User: The target is a bacterial Mth938-like domain-containing protein.

Target sequence: MENTQHSPLILTLGWGKMEVELLGRGKDFKLWPGGGRAWDWGESGTSHSRGIQVDDVKELVEHGAKVVVLTRGMLLRLKVPERAIAYLENRNIEVVVASTKTGMKIYNEYVEKNVPVAGLFHSTC

Starting minibinder: MSKVELLKIEAKKLFPDAEIDVDDYGDEYDVNVIYDKPLPDRNTPQSEVEKLGKEMAKALKGKGLKYVEALANYDTVTGIFEGAAIVFEKQ

Here is the predicted structure of the unmutated complex.
């Protein structure tokens, strides 16, 4: 079944604060077509040194993403390991790796084009 | 008192106008210094953030926390100070 749900726009981005359409304010978010939630790094054992985990991105795939934006934080401290990228690419999902500021712009552009875009957003370092 | 709570208290002394959010990542604590609004007159250089991070480390000596670094974030267009992270490792 093709996913036609809109991904929520990121309305504002500042240090340690994101405001997301319908989801409100938070520091870290998972966003996907039709919704999102706070991104709790404890769930997958994510840290700056271990980077984004495969378990962080699985939920985005389950919600029908065709493009996934993986952000490295505002100061690029968050690693994006090859295994997380490979997990997505093996499923024919386009992957964008960027700083959080650049990632927000790219993500919002996909939202406005009605592409089923998802992403992981980290608004501190 | 938990280490998270101790970190919040000490950071608030040094950054009284900020919201202090502490992340526990297992291997480190990130003490996030967050402001509600951009404050164009708050021109805090990276060297001042580093000085304050070291002051925080001194206040926490012997508490099982190892100071790593203090990182400042600036708006890339305006150069305005946006906030900081003070990083401690667990000992």
């Amino acid at each position: 079944m093709e996913n036609t749900q809109h991904s929520p726009l990121i309305l504002t981005l500042g240090w340690g604060k994101m405001e997301v359409e319908l989801l409100g304010r938070g520091k870290d978010f998972k966003l996907w077509p039709g919704g999102g939630r706070a991104w709790d790094w404890g769930e997958s054992g994510t840290s700056h040194s271990r980077g984004i985990q495969v378990d962080d991105v699985k939920e985005l795939v389950e919600h029908g993403a065709k493009v996934v934006v993986l952000t490295r934080g505002m100061l690029l401290r968050l690693k994006v390991p090859e295994r997380a990228i490979a997990y997505l690419e093996n499923r024919n999902i386009e992957v964008v790796v960027a700083s959080t500021k650049t990632g927000m712009k790219i993500y919002n552009e996909y939202v406005e084009k009605n592409v089923p875009v998802a992403g992981l957003f980290h608004s501190t370092c | 008192m938990s280490k998270v709570e101790l970190l919040k208290i000490e950071a608030k002394k040094l950054f009284p106008d900020a919201e202090i959010d502490v992340d526990d990542y297992g291997d480190e604590y990130d003490v996030n210094v967050i402001y509600d609004k951009p404050l164009p007159d708050r021109n805090t250089p990276q060297s001042e953030v580093e000085k304050l991070g070291k002051e925080m480390a001194k206040a926490l000596k012997g508490k099982g926390l190892k100071y790593v670094e203090a990182l400042a974030n600036y708006d890339t267009v305006t150069g305005i100070f946006e906030g900081a992270a003070i990083v401690f490792e667990k000992q």

All structures and outcomes here are computed, not measured, with binding judged from how well each predicted interface scores.

The first trial is G83M, in the binder's fourth strand, where Gly83 grazes target Trp15. What happens?

Reply: The calculation strongly disfavors it, and no reliable binding pose emerges. Glycine has no side chain, so there may be no room for methionine.

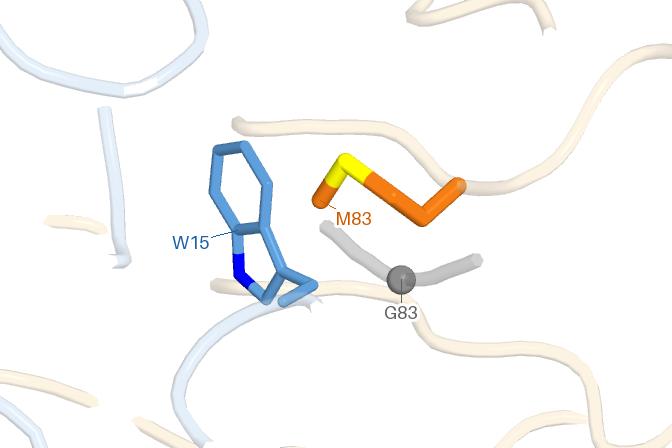
G83M beside target Trp15, with the old side chain gray, the new one orange and target residues blue. Each close-up shows one of several predicted models, with close polar atoms joined by dashes; some don't hold up in repeat predictions, and the text doesn't count them.

User: What about N73T? Asn73, in the third strand, rests against target Trp15 and Leu75.

Reply: It is heavily disfavored, leaving the binder's placement uncertain. Threonine branches close to the backbone and may lack the reach to cover those residues.

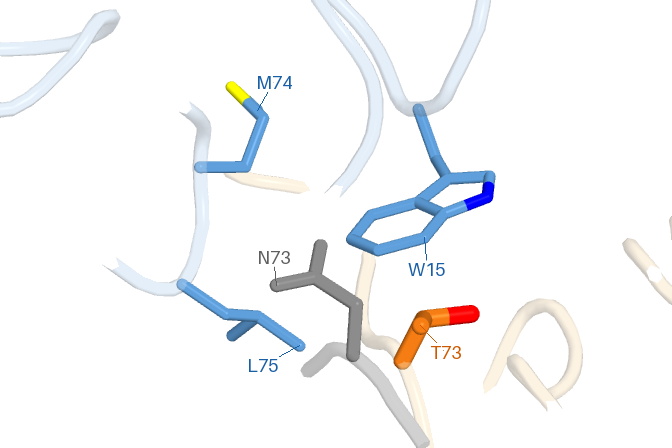
N73T with target Trp15, Met74 and Leu75.

User: And V77E with A85Q? Loop residue Val77 has no consistent target contact, while Ala85, in the fourth strand, lies against target Trp15.

Reply: The pair is strongly disfavored, with no dependable pose. Glutamine might crowd the tryptophan, but either swap could be responsible.

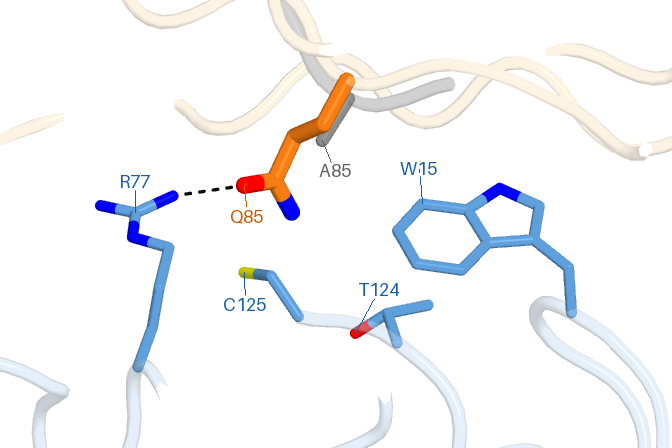
A85Q with target Trp15, Arg77, Thr124 and Cys125.

User: How does Y25M fare? Tyr25 sits in a loop against target Trp41 and His48.

Reply: The calculation disfavors it. Met25 keeps Trp41 but loses His48, and binder Asp23 ends up near the like-charged target Asp28. A flat ring probably spans the two aromatic residues better than a flexible chain.

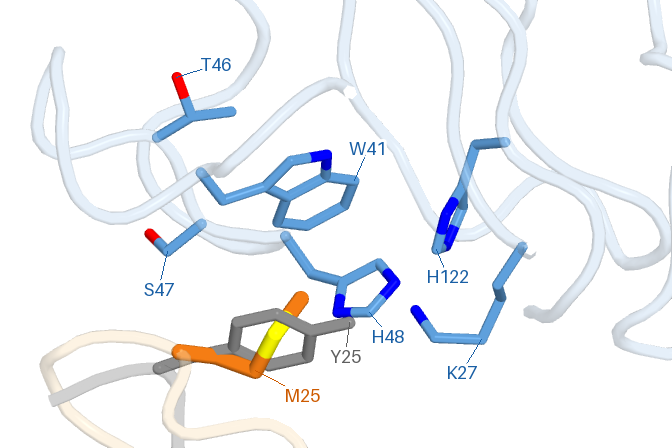
Y25M with target Lys27, Trp41 and His48.

User: What does A84M do? Ala84, in the fourth strand, makes a backbone hydrogen bond to target Trp15.

Reply: This swap is favored, and it joins the current lead. Met84 keeps the same bond and adds no contact, so the contacts leave the gain unexplained.

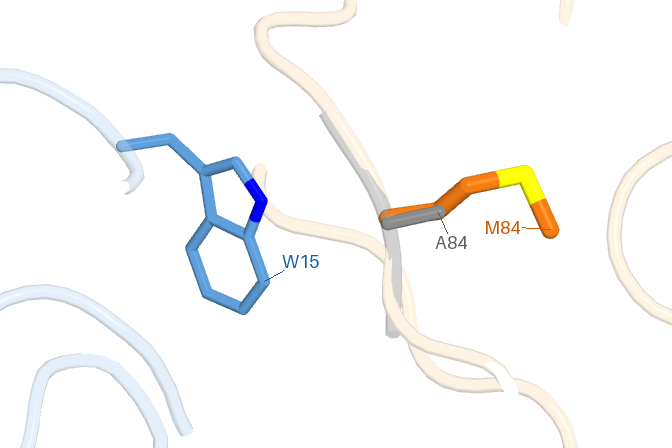
A84M beside target Trp15.

User: What about D30T with A85V? In the current lead, second-strand Asp30 only brushes target His48 and Cys125, and Ala85 rests on Trp15.

Reply: Together they are disfavored. Both new residues pack against target Cys125, and Val85 retains Trp15. Elsewhere the binder gains a salt bridge and hydrogen bonds, but its Asn32 leaves target Thr124, Ile34 leaves Gly16, and Val33 loses its backbone bond to Trp15. The branched side chains may displace the second strand, though neither can be singled out.

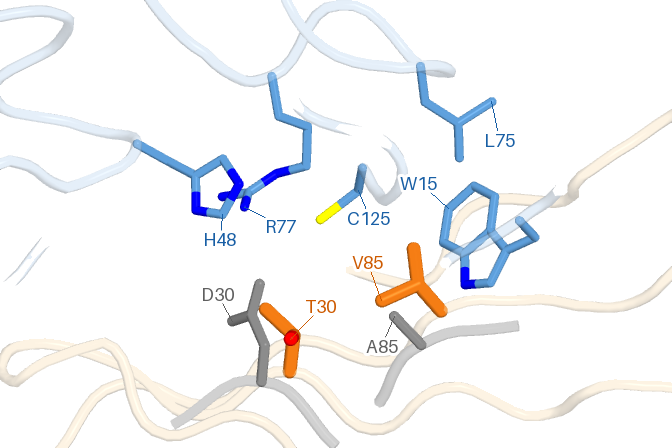
D30T and A85V with target Trp15, His48 and Cys125.

User: And E82L? Glu82, in the fourth strand, lightly touches target Trp15 and Lys101.

Reply: The calculation comes down strongly against it. Leu82 only grazes Trp15, and binder Met84 and Ala85 lose their contacts with that residue, although Asp36 gains a salt bridge to target Lys17. A negative charge near Lys101 may help position this strand.

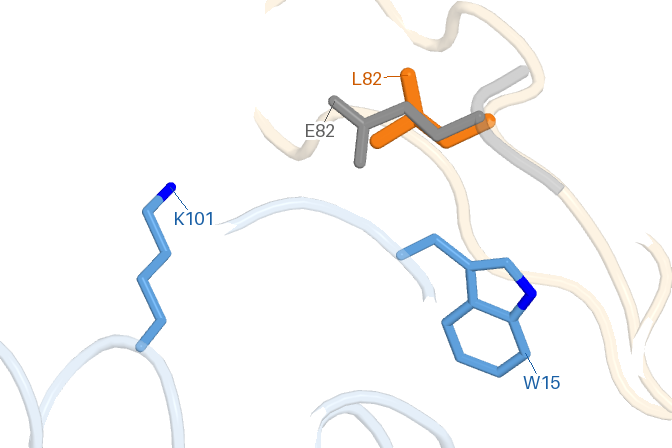
E82L with target Trp15 and Lys101.

User: How about Y35E? Loop residue Tyr35 hydrogen-bonds to target Lys17 through its backbone.

Reply: It is disfavored, even though the bond survives. The contacts offer no explanation; perhaps tyrosine supports the binder's own loop.

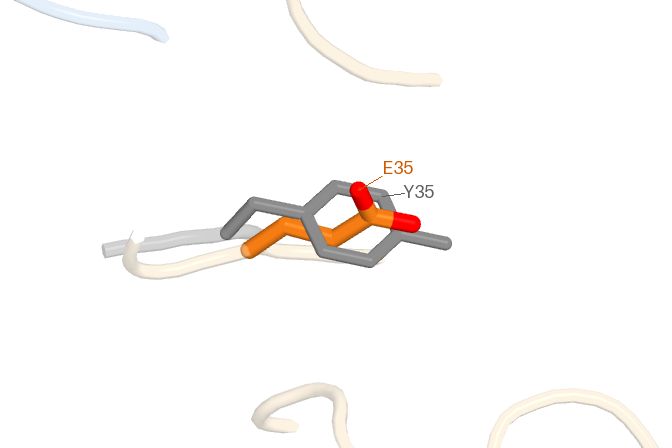
Y35E, with no target residue near enough to draw.

User: What happens with N73Y? Asn73 currently leans on target Trp15.

Reply: The calculation favors it, so Tyr73 enters the current lead alongside Met84. Its ring covers target Trp15, Met74 and Leu75. Binder Asp75 also gains a salt bridge to target Lys101, and Glu82 a hydrogen bond to the Trp15 backbone. A broad aromatic side chain likely fills this hydrophobic patch, consistent with the smaller threonine faring poorly.

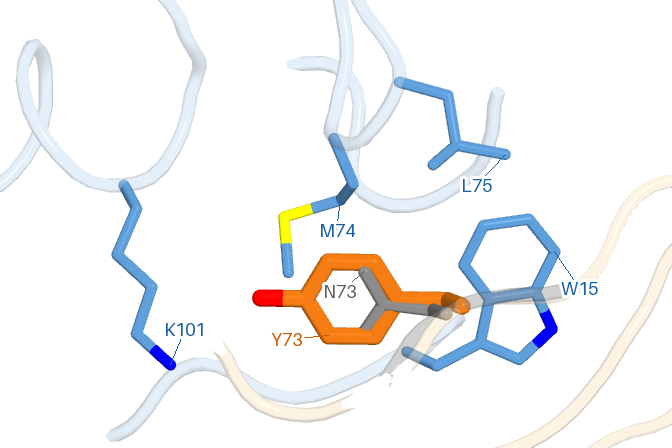
N73Y with target Trp15, Met74, Leu75 and Lys101.

User: And Y35W with E69D? Tyr35 has its backbone bond to target Lys17, and third-strand Glu69 just reaches target Arg77.

Reply: That combination is disfavored. Trp35 keeps the bond, while Asp69 makes no lasting contact. The shorter acid may fall short of the arginine, or tryptophan may suit the loop less well; this trial cannot separate the two.

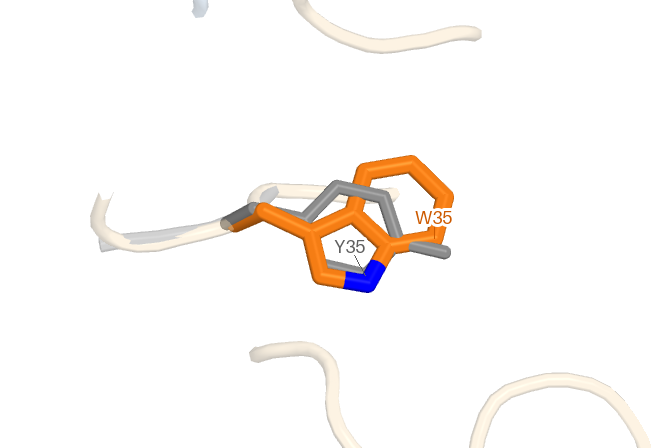
Y35W, with no target residue close enough to show.

User: What about K37E? Lys37, in a loop, skims target Lys17.

Reply: The calculation is essentially indifferent, and the current lead keeps Lys37. Glu37 forms no stable contact, so it is probably too peripheral for the charge reversal to matter.

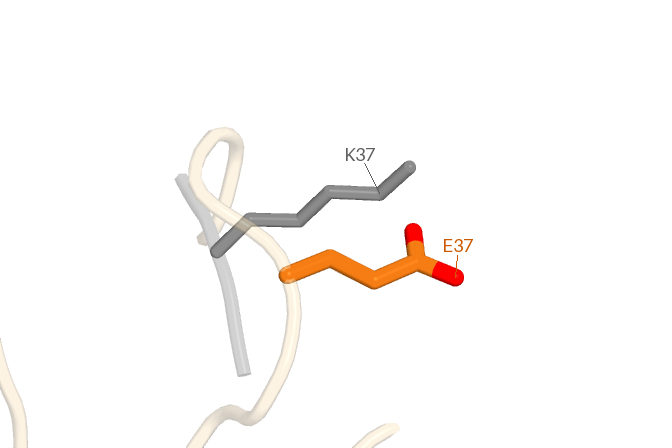
K37E, with no target residue within drawing range.

User: How does D27L do? Asp27, in a loop, hydrogen-bonds to target Ser49.

Reply: It is sharply disfavored. Leucine's side chain cannot hydrogen-bond and loses contact, and neighboring binder Glu28 loses its bond to target His48. Asp27 seems to anchor this polar stretch.

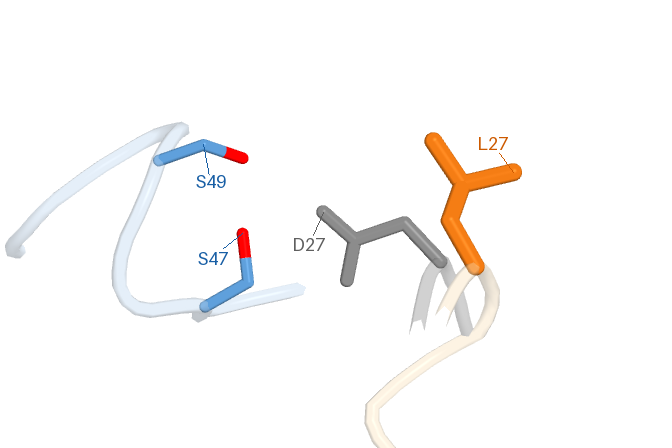
D27L with target Ser47 and Ser49.

User: And I9K? Ile9, in the first helix, has no regular contact with the target.

Reply: The outcome is about neutral, and Ile9 stays. Lys9 makes no regular contact either, suggesting this position lies outside the interface.

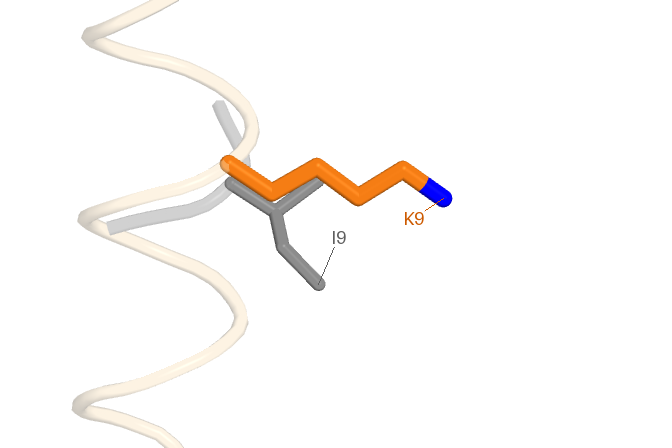
I9K, with no target residue nearby to draw.

User: What about Y25W with I34T? Tyr25 lies against target Trp41 and His48, and second-strand Ile34 against target Gly16.

Reply: The calculation strongly disfavors the pair and finds no trustworthy pose. Tryptophan may be too bulky, or threonine too small and polar to cover the glycine; the cause remains open.

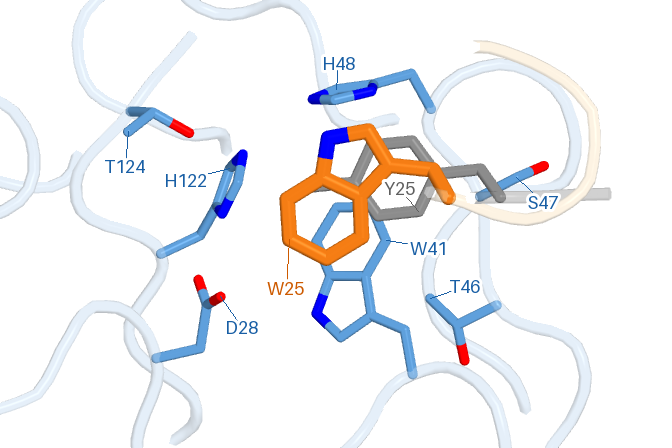
Y25W with target Trp41, His48 and Thr124.

User: How about D30W? In the current lead, Asp30 forms a salt bridge with target Arg77.

Reply: It is heavily disfavored, and the binder has no well-defined placement. Losing the charge while forcing in a large ring probably disrupts the fit.

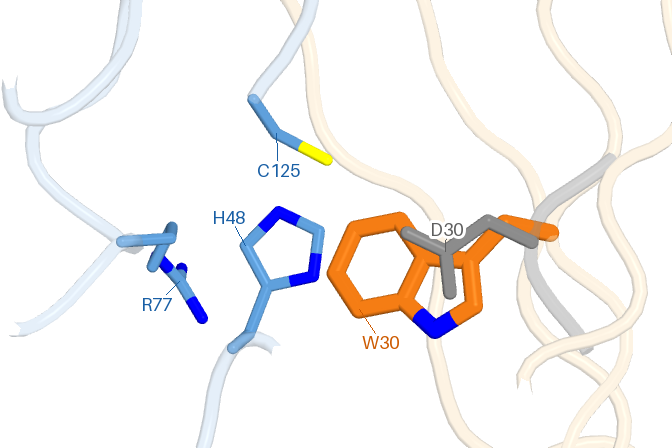
D30W with target His48, Arg77 and Cys125.

User: And L39D with V87I? Loop residue Leu39 has no persistent target contact, and fourth-strand Val87 grazes target Arg77.

Reply: The pair is favored by the calculation, and both swaps are kept. Asp39 still makes no persistent contact, while Ile87 brushes target Cys125 instead. Such small contact changes do not explain the gain, and neither swap can claim it alone.

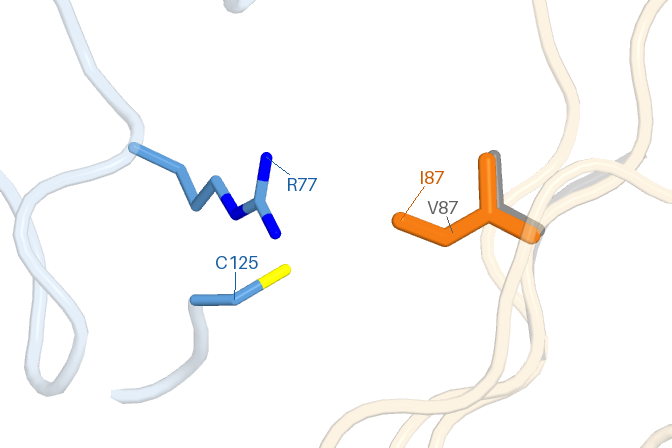
V87I with target Arg77 and Cys125.

User: Which design is best overall, and what does this target want?

Reply: The best carries A84M, N73Y, L39D and V87I. It is strongly favored over the starting design, and its predicted interface is confident.

Final sequence: MSKVELLKIEAKKLFPDAEIDVDDYGDEYDVNVIYDKPDPDRNTPQSEVEKLGKEMAKALKGKGLKYVEALAYYDTVTGIFEGMAIIFEKQ

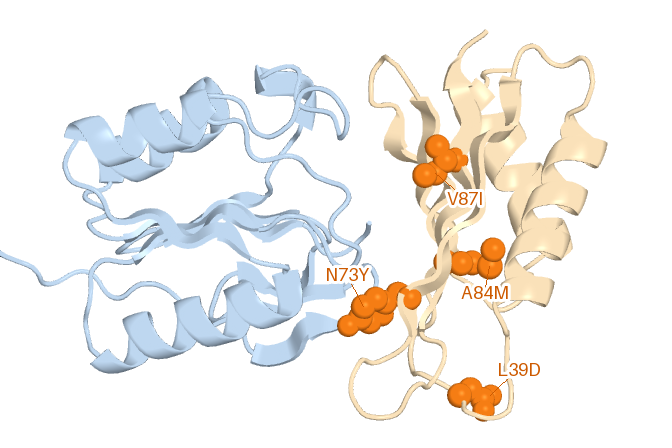
The final complex, with the target pale blue, the binder pale orange and side chains that differ from the start as orange spheres.

The predictions favor an interface built around target Trp15. Binder Val33 and Met84 bond to it through their backbones, Ala85 rests against it, and an aromatic Tyr73 covers it along with target Met74 and Leu75. Nearby, they favor keeping the binder's Gly83 and Glu82. Binder Ile34 packs against target Gly16, and Leu71 against Arg77 and Cys125.

A second patch pairs binder Tyr25 with target Trp41 and His48, backed by hydrogen bonds from binder Asp27 to Ser49 and from Glu28 to His48. Acidic side chains suit the surrounding positive charges, with binder Glu19, Asp23 and Asp75 meeting target Arg25, Lys27 and Lys101, respectively.

The predictions argue against bulk at binder positions 30 and 83, threonine at 73, leucine in place of the acids at 27 and 82, and giving up the tyrosines at 25 and 35. Swaps at 85 were disfavored only in pairs, so alanine is the cautious choice there.